# Mutating a minibinder against Regulator of G protein signaling 10

Our target was Regulator of G protein signaling 10, with this sequence: MFNRAVSRLSRKRPPSEINDSEGHPSSSHQTLKGTSKWATSLESLLEDPEGVKRFREFLKKEFSEENVLFWLACEEFKKTQGKKQMQEKAKEIYMTFLSSKASSQVNVEGQSRLSETILETPHPLMFQKLQDQIFNLMKYDSYSRFLKSDIFLNHKKCEEQEENSAEAQTAAKRASRIYNT

We started from this 72-residue minibinder: SLYEILLRFAEHQEVYMKGSPEDKRRLYRMLREGDSSISDIEEVLRRALEGSSKRRRDWVMKKFRKIVAENQ

Modelled complex:
């Protein structure tokens, strides 16, 4: 339920990550992928399911995974149709993340009257102010540490190793064609 | 160690530490040195949070106790 936040594709690579190459720098594969996309912004990180997976791993180590889980739950909640479904989902979010007895309580303020809103007039943006608080907390704190974390850096290294292997395979295929010709 | 875990946690809570700078410095020293009781650390943490709302202070203290319970 928490992993469908992507609504668009990014096609542009951040310049700061690749500009050491002097070849064809604006080459045809300039779509942002993997850790390059994640480093562009927290918004871009959260649009990529693999990015969300890695960021959750990091937040779990920092005892704050509930922040991104709440954010994702609010995104899915906005897509809910029908008052009854919306009441059920809003109650689930409230009991999981906001109640004083919540198992995954998030550190936000301004949740008064949500119980009344759940019963009477639920609407897709009823959690928006709380979601913004959590997003900003992650953006100005956890996100910068994630980009410096072993989780991020190891994934980036693996991407570079896979790129190197693909280049070696391409060179071997090219050499094989020369031999056969 | 538990003290290294709690130090990292406290660093993430610095935004809510609106109390005296002396209490914040004392908290970090106690966590780095690792020779203070958990109850003493908890009290200094509570004092460091005094400038934040009751809801935010209560949240931090609940999380602190959960971390302690899960790592003893």
């Amino acid at each position: 339920m928490f992993n469908r936040a992507v609504s668009r594709l990014s096609r542009k690579r951040p310049p700061s990550e690749i500009n050491d190459s002097e070849g064809h720098p604006s080459s045809s594969h300039q779509t942002l992928k993997g850790t390059s996309k994640w480093a562009t912004s927290l918004e871009s990180l959260l649009e990529d399911p693999e990015g969300v997976k890695r960021f959750r791993e990091f937040l779990k180590k920092e005892f704050s995974e509930e922040n991104v889980l709440f954010w994702l739950a609010c995104e899915e909640f906005k897509k809910t149709q029908g008052k009854k479904q919306m009441q059920e989902k809003a109650k689930e979010i409230y009991m999981t993340f906001l109640s004083s007895k919540a198992s995954s309580q998030v550190n936000v303020e301004g949740q008064s009257r949500l119980s009344e809103t759940i019963l009477e007039t639920p609407h897709p943006l009823m959690f928006q102010k709380l979601q913004d608080q959590i997003f900003n907390l992650m953006k100005y704190d956890s996100y910068s540490r994630f980009l410096k974390s072993d989780i991020f850096l190891n994934h980036k290294k693996c991407e570079e190793q896979e790129e190197n292997s693909a280049e070696a395979q391409t060179a071997a295929k090219r050499a094989s064609r020369i031999y056969n010709t | 160690s538990l003290y290294e875990i709690l130090l990292r946690f406290a660093e993430h809570q610095e935004v809510y530490m609106k109390g005296s700078p002396e209490d914040k410095r004392r908290l970090y020293r106690m966590l780095r040195e690792g020779d203070s009781s958990i109850s003493d650390i908890e009290e200094v943490l509570r004092r460091a949070l005094e400038g934040s709302s009751k809801r935010r202070r209560d949240w931090v203290m609940k999380k602190f106790r959960k971390i302690v319970a899960e790592n003893q």

Every structure and binding outcome here is a computed prediction, and none has been measured.

## Trial 1: V to R at position 15

We began in the binder's first helix, where V15 had no lasting contact with the target. In silico, V to R at position 15 was not expected to alter affinity much. The arginine lay against target L137 and D141 and formed a salt bridge with D141, but binder H12 and R56 lost hydrogen bonds, perhaps cancelling the gain. We kept valine.

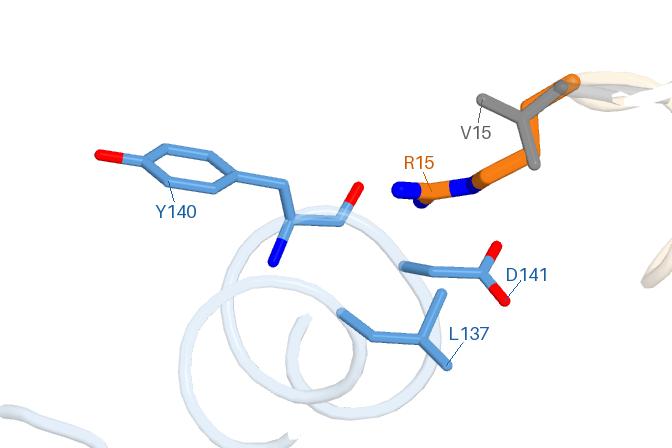
V to R at position 15, with the old side chain in gray, the new one in orange, and target L137, Y140 and D141 in blue. Dashes in these pictures mark polar contacts in a single prediction; a bond that most other predictions lack is treated as absent in the text.

## Trial 2: I to V at position 67

Over in the fourth helix, binder I67 rested against target F63. As a variant of the best design so far, I to V at position 67 was predicted to bind about equally well. Valine still reached the ring, so the extra carbon seemed dispensable. Isoleucine stayed.

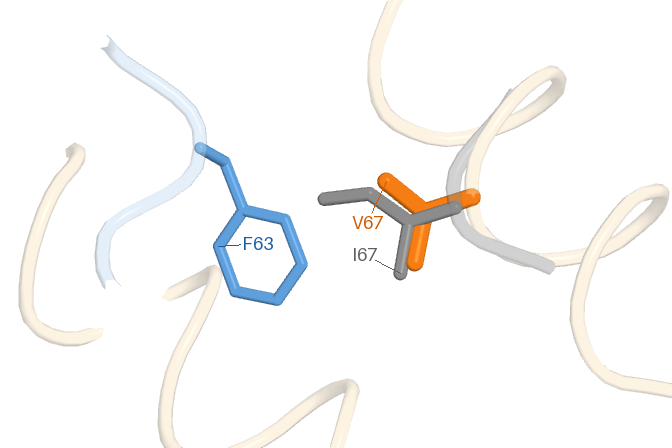
I to V at position 67, beside target F63.

## Trial 3: R to V at position 8

Binder R8, in the first helix, hydrogen-bonded to the backbone of target K61. Relative to the best design so far, R to V at position 8 made a roughly equivalent binder in the model. Valine exchanged that bond for nonpolar contact with target F63, apparently an even trade, and we kept arginine.

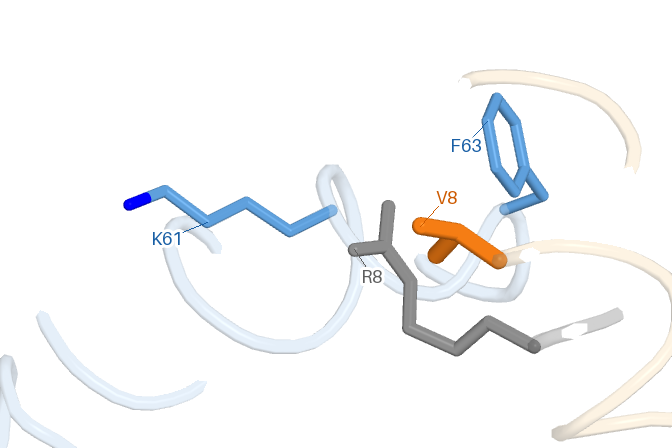
R to V at position 8, with target K61 and F63.

## Trial 4: K to L at position 63

Now consider binder K63, in the fourth helix. It lay against target F63, hydrogen-bonded to that residue's backbone and formed a salt bridge with target E66. In our computational screen, K to L at position 63 was predicted to weaken binding greatly. No reliable bound arrangement emerged, plausibly because leucine can make neither polar interaction. Lysine stayed.

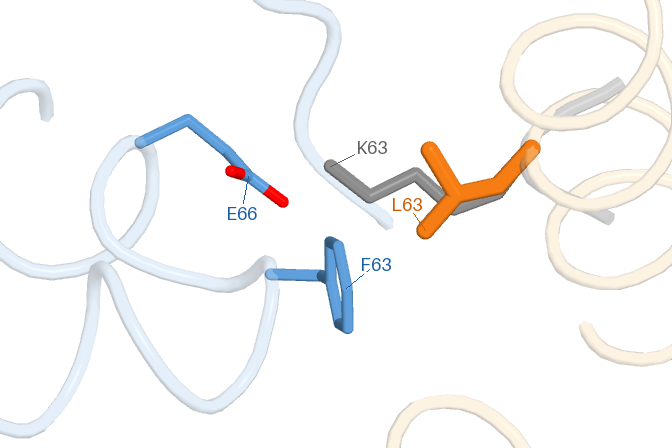
K to L at position 63, with target F63 and E66.

## Trial 5: K to H at position 63

The same lysine, engaged with target F63 and E66, next became histidine. This variant looked like a far worse binder in the prediction than the best design so far. It could not be placed with confidence, and we set it aside. Histidine is shorter and mostly neutral, so polarity alone was probably not enough.

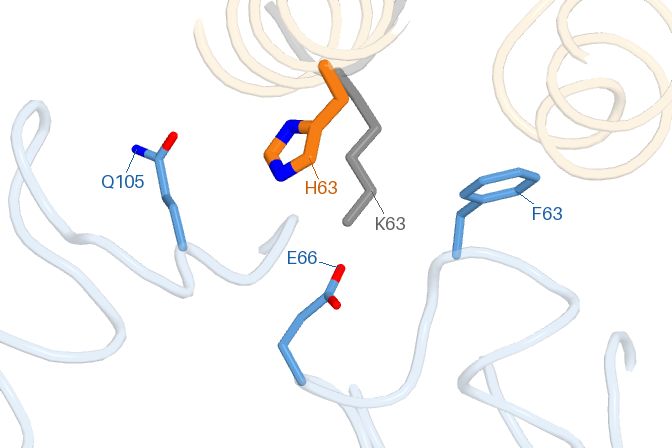
K to H at position 63, with target F63, E66 and Q105.

## Trial 6: W to K at position 59

One helical turn away, binder W59 spread across target Q105, V106 and N107 and hydrogen-bonded to the Q105 backbone. In silico, W to K at position 59 was expected to lower affinity sharply. There was no dependable complex to inspect, but a thin, flexible lysine presumably could not cover this loop as the broad ring had. We kept tryptophan.

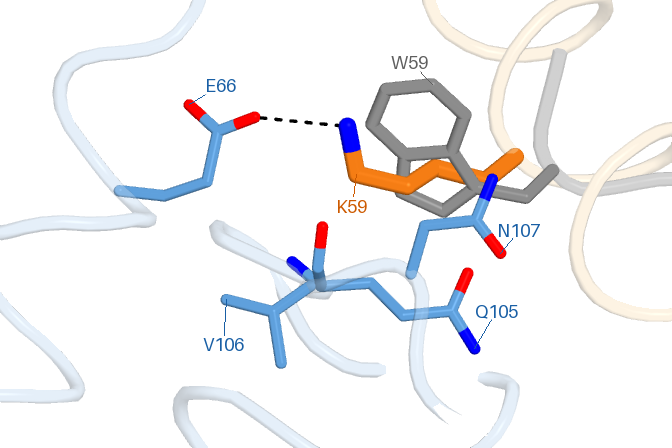
W to K at position 59, with target E66, Q105, V106 and N107.

## Trial 7: K to F at position 63

We returned to binder K63 and its contacts with target F63 and E66. As a variant of the best design so far, K to F at position 63 was a much weaker predicted binder. Its placement was again uncertain. Any pairing of aromatic rings apparently could not replace the charged amine, so lysine remained.

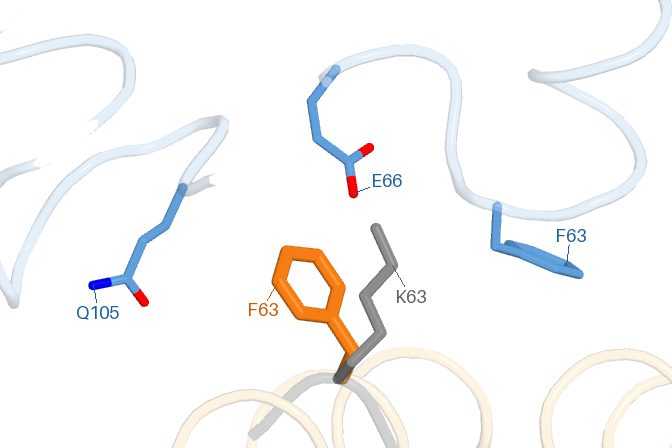
K to F at binder position 63, with target F63, E66 and Q105.

## Trial 8: H to R at position 12

In the first helix, binder H12 touched and hydrogen-bonded to target E62 and R145. Relative to the best design so far, H to R at position 12 made a better predicted binder, and we carried it forward. Arginine touched both residues and bonded to the E62 backbone. Yet it also put positive charge near target R145, and binder Y16 lost its packing against target N107, so the contacts did not clearly explain the gain.

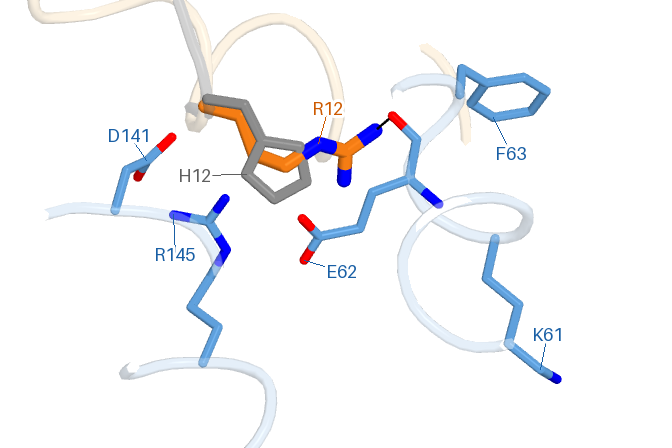
H to R at position 12, with target K61, E62, F63, D141 and R145.

## Trial 9: R to W at position 56

Binder R56, in the fourth helix, lay against target N107 and E109, hydrogen-bonding to the first and forming a salt bridge with the second. In our screen, R to W at position 56 was predicted to weaken binding severely. Tryptophan touched both residues but made no polar bonds, and binder S53 and R55 lost hydrogen bonds too. Its bulk may have disturbed the whole patch. We did not keep it.

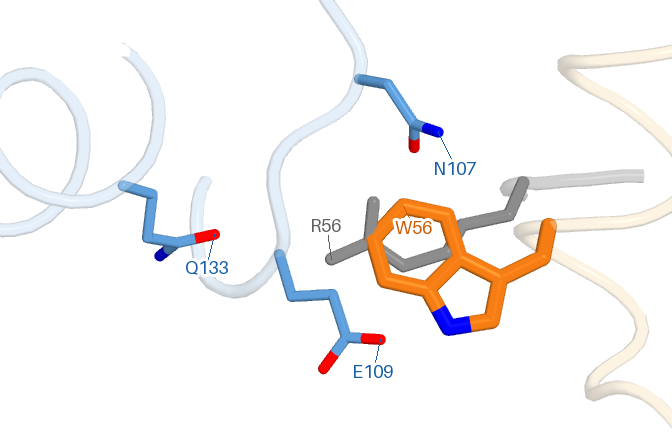
R to W at position 56, with target N107, E109 and Q133.

## Trial 10: S to Q at position 53

In a nearby binder loop, S53 hydrogen-bonded to target E109. The variant with S to Q at position 53 looked like a worse binder in the model than the best design so far. Glutamine only grazed E109, suggesting that its longer side chain put the polar group in an unhelpful place. Serine stayed.

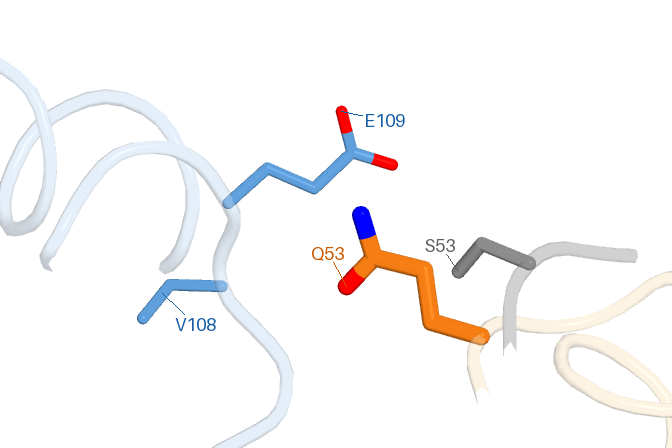
S to Q at position 53, with target V108 and E109.

## Trial 11: R to S at position 56

Binder R56 still had its hydrogen bonds to target N107 and its salt bridge to target E109. In silico, R to S at position 56 was expected to raise affinity, and this became the best design so far. Serine gave up the salt bridge but hydrogen-bonded to N107, while binder F9 gained contact with target F63. A small polar residue may have let the helices settle more favorably.

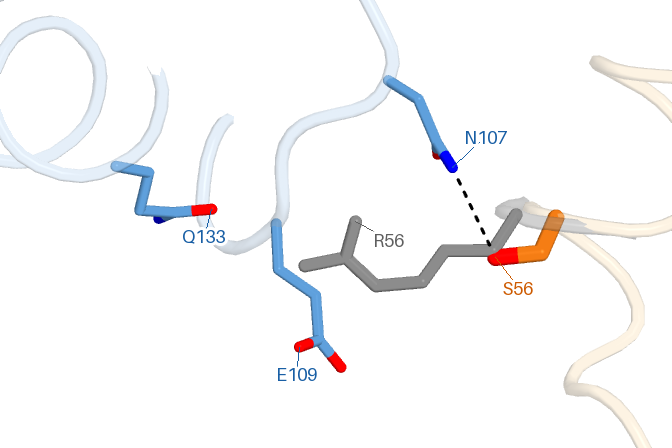
R to S at position 56, with target N107, E109 and Q133.

## Trial 12: S to L at position 56

That serine, bonded to target N107, then became leucine. As a variant of the best design so far, this was a weaker predicted binder. Leucine hardly reached N107, and binder F9 lost its contact with target F63. A larger side chain unable to hydrogen-bond probably suited this spot poorly, and we kept serine.

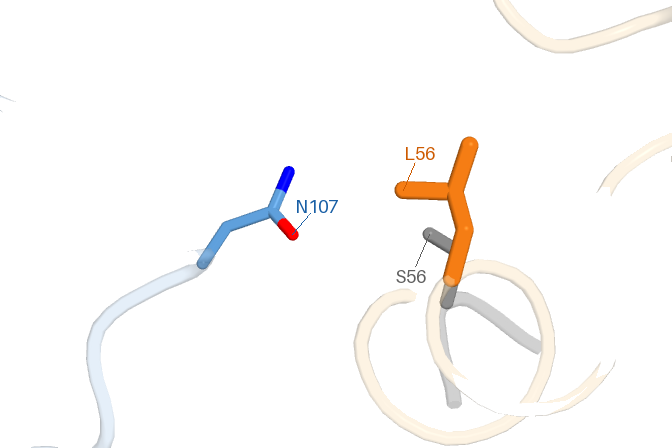
S to L at position 56, beside target N107.

## Trial 13: Y to V at position 16

By now, Y16 in the binder's first helix also hydrogen-bonded to target N107. Relative to the best design so far, Y to V at position 16 made a far poorer binder in the model. Valine merely brushed N107, and binder F9 came away from target F63. Tyrosine's reach and hydroxyl likely mattered, and it stayed.

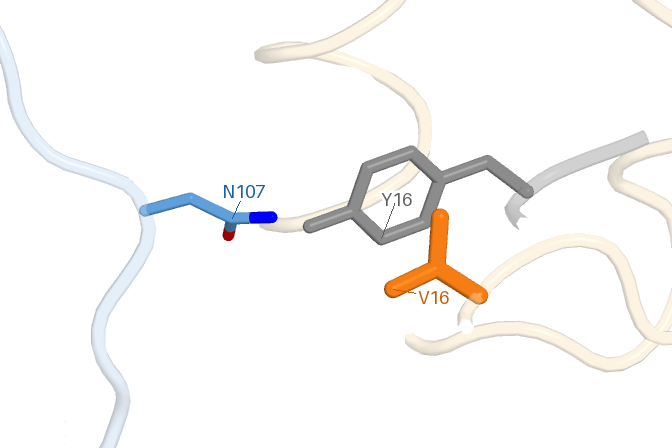
Y to V at position 16, beside target N107.

## Trial 14: K to V at position 66

Binder K66, in the fourth helix, hydrogen-bonded to the backbone of target S103. In our screen, K to V at position 66 was predicted to weaken binding. Valine made no persistent contact with the target, presumably because its side chain is short and has no hydrogen-bond donor. We kept lysine.

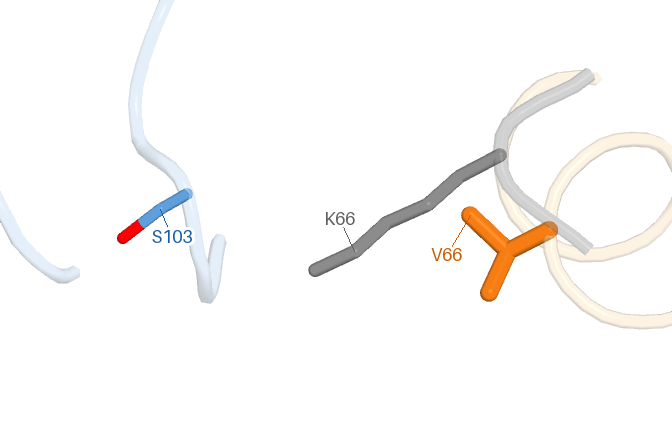
K to V at position 66, beside target S103.

## Trial 15: S to D at position 56

We came back to binder S56 and its bond to target N107. The variant with S to D at position 56 looked, computationally, neither better nor worse than the best design so far. Aspartate preserved the bond, which suggested that another short polar residue could serve here. Serine remained.

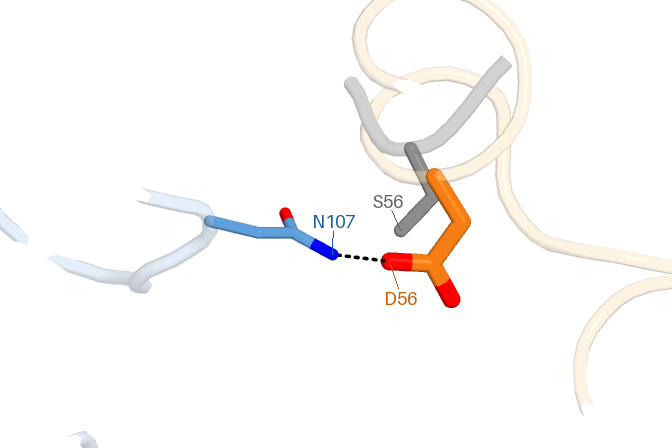
S to D at position 56, beside target N107.

## Trial 16: R to P at position 12

Binder R12 lay against target E62 and R145, close to the latter's positive charge. In silico, R to P at position 12 was expected to raise affinity, and we carried it forward. Proline touched only E62. Relief of charge repulsion may have helped, but that cannot be the whole story, since arginine had outperformed the mostly neutral histidine.

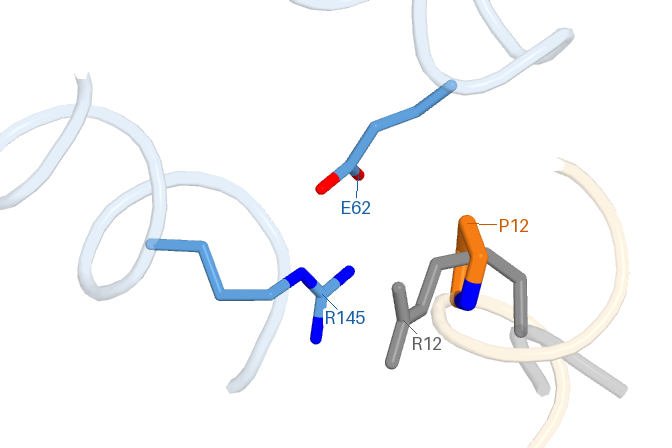
R to P at position 12, with target E62 and R145.

## Trial 17: S to P at position 56

Proline next replaced binder S56, which was still hydrogen-bonded to target N107. As a variant of the best design so far, this was a much weaker predicted binder. Proline scarcely met N107, and binder R55 lost its packing against target V108. Besides removing the bond, proline may have distorted this part of the fourth helix. We kept serine.

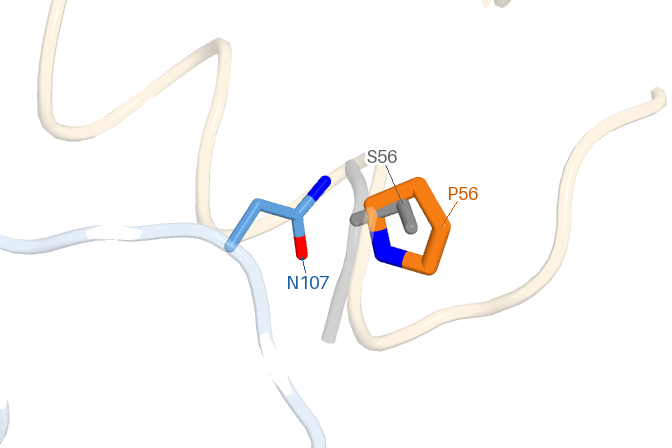
S to P at position 56, beside target N107.

## Trial 18: I to V at position 67

Binder I67 still rested on target F63, now in a design carrying P12 and S56. Relative to the best design so far, I to V at position 67 made an about equivalent predicted binder. Valine again held the contact, so either branched nonpolar residue seemed adequate. Isoleucine stayed.

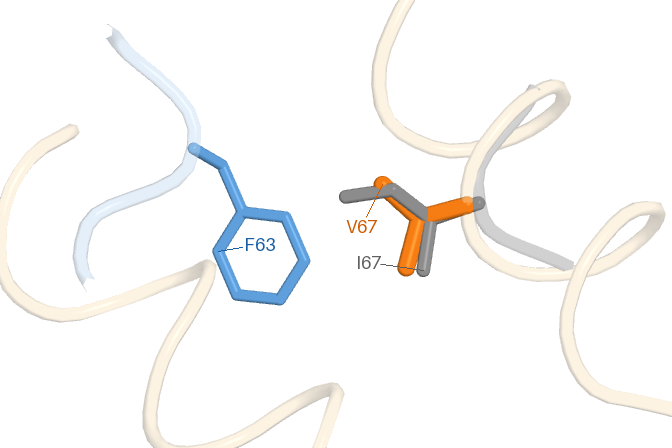
I to V at position 67, beside target F63.

## H to P at position 12 with R to S at position 56

The best design overall had this sequence: SLYEILLRFAEPQEVYMKGSPEDKRRLYRMLREGDSSISDIEEVLRRALEGSSKRSRDWVMKKFRKIVAENQ

It differed from the start by H to P at position 12, reached by way of arginine, and R to S at position 56. It was predicted to bind far better than the starting design, with a confidently modelled interface.

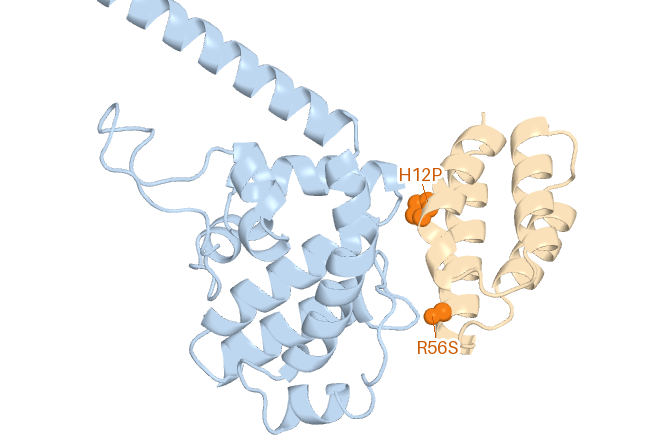
The whole final complex, with the target in pale blue, the binder in pale orange, and the changed side chains P12 and S56 as orange spheres.

So what did this target want from a binder? Along the target loop from S100 to E109, the predictions favored a broad tryptophan at binder position 59, surrounded by hydrogen-bonding side chains of suitable length. These were tyrosine at 16 and a short serine or aspartate at 56 for target N107, serine at 53 near target E109, and lysine at 66 for the target S103 backbone. Binder R55 and K62 also held this loop, though neither was mutated.

Around target F63 and E66, the predictions strongly favored lysine at binder position 63, with its length and positive charge. Nonpolar binder residues I5, F9 and I67 gathered around target F63, and valine served about as well at 67. Beside target E62 and R145, proline was the best of the residues tried at binder position 12, while the mutations at 8 and 15 made little difference.

As for what to avoid, the predictions went most strongly against leucine, histidine or phenylalanine at binder position 63, lysine at 59, valine at 16, and tryptophan or proline at 56. They also disfavored leucine at 56, glutamine at 53 and valine at 66. Each of those mutations replaced a residue that had been hydrogen-bonded to the target.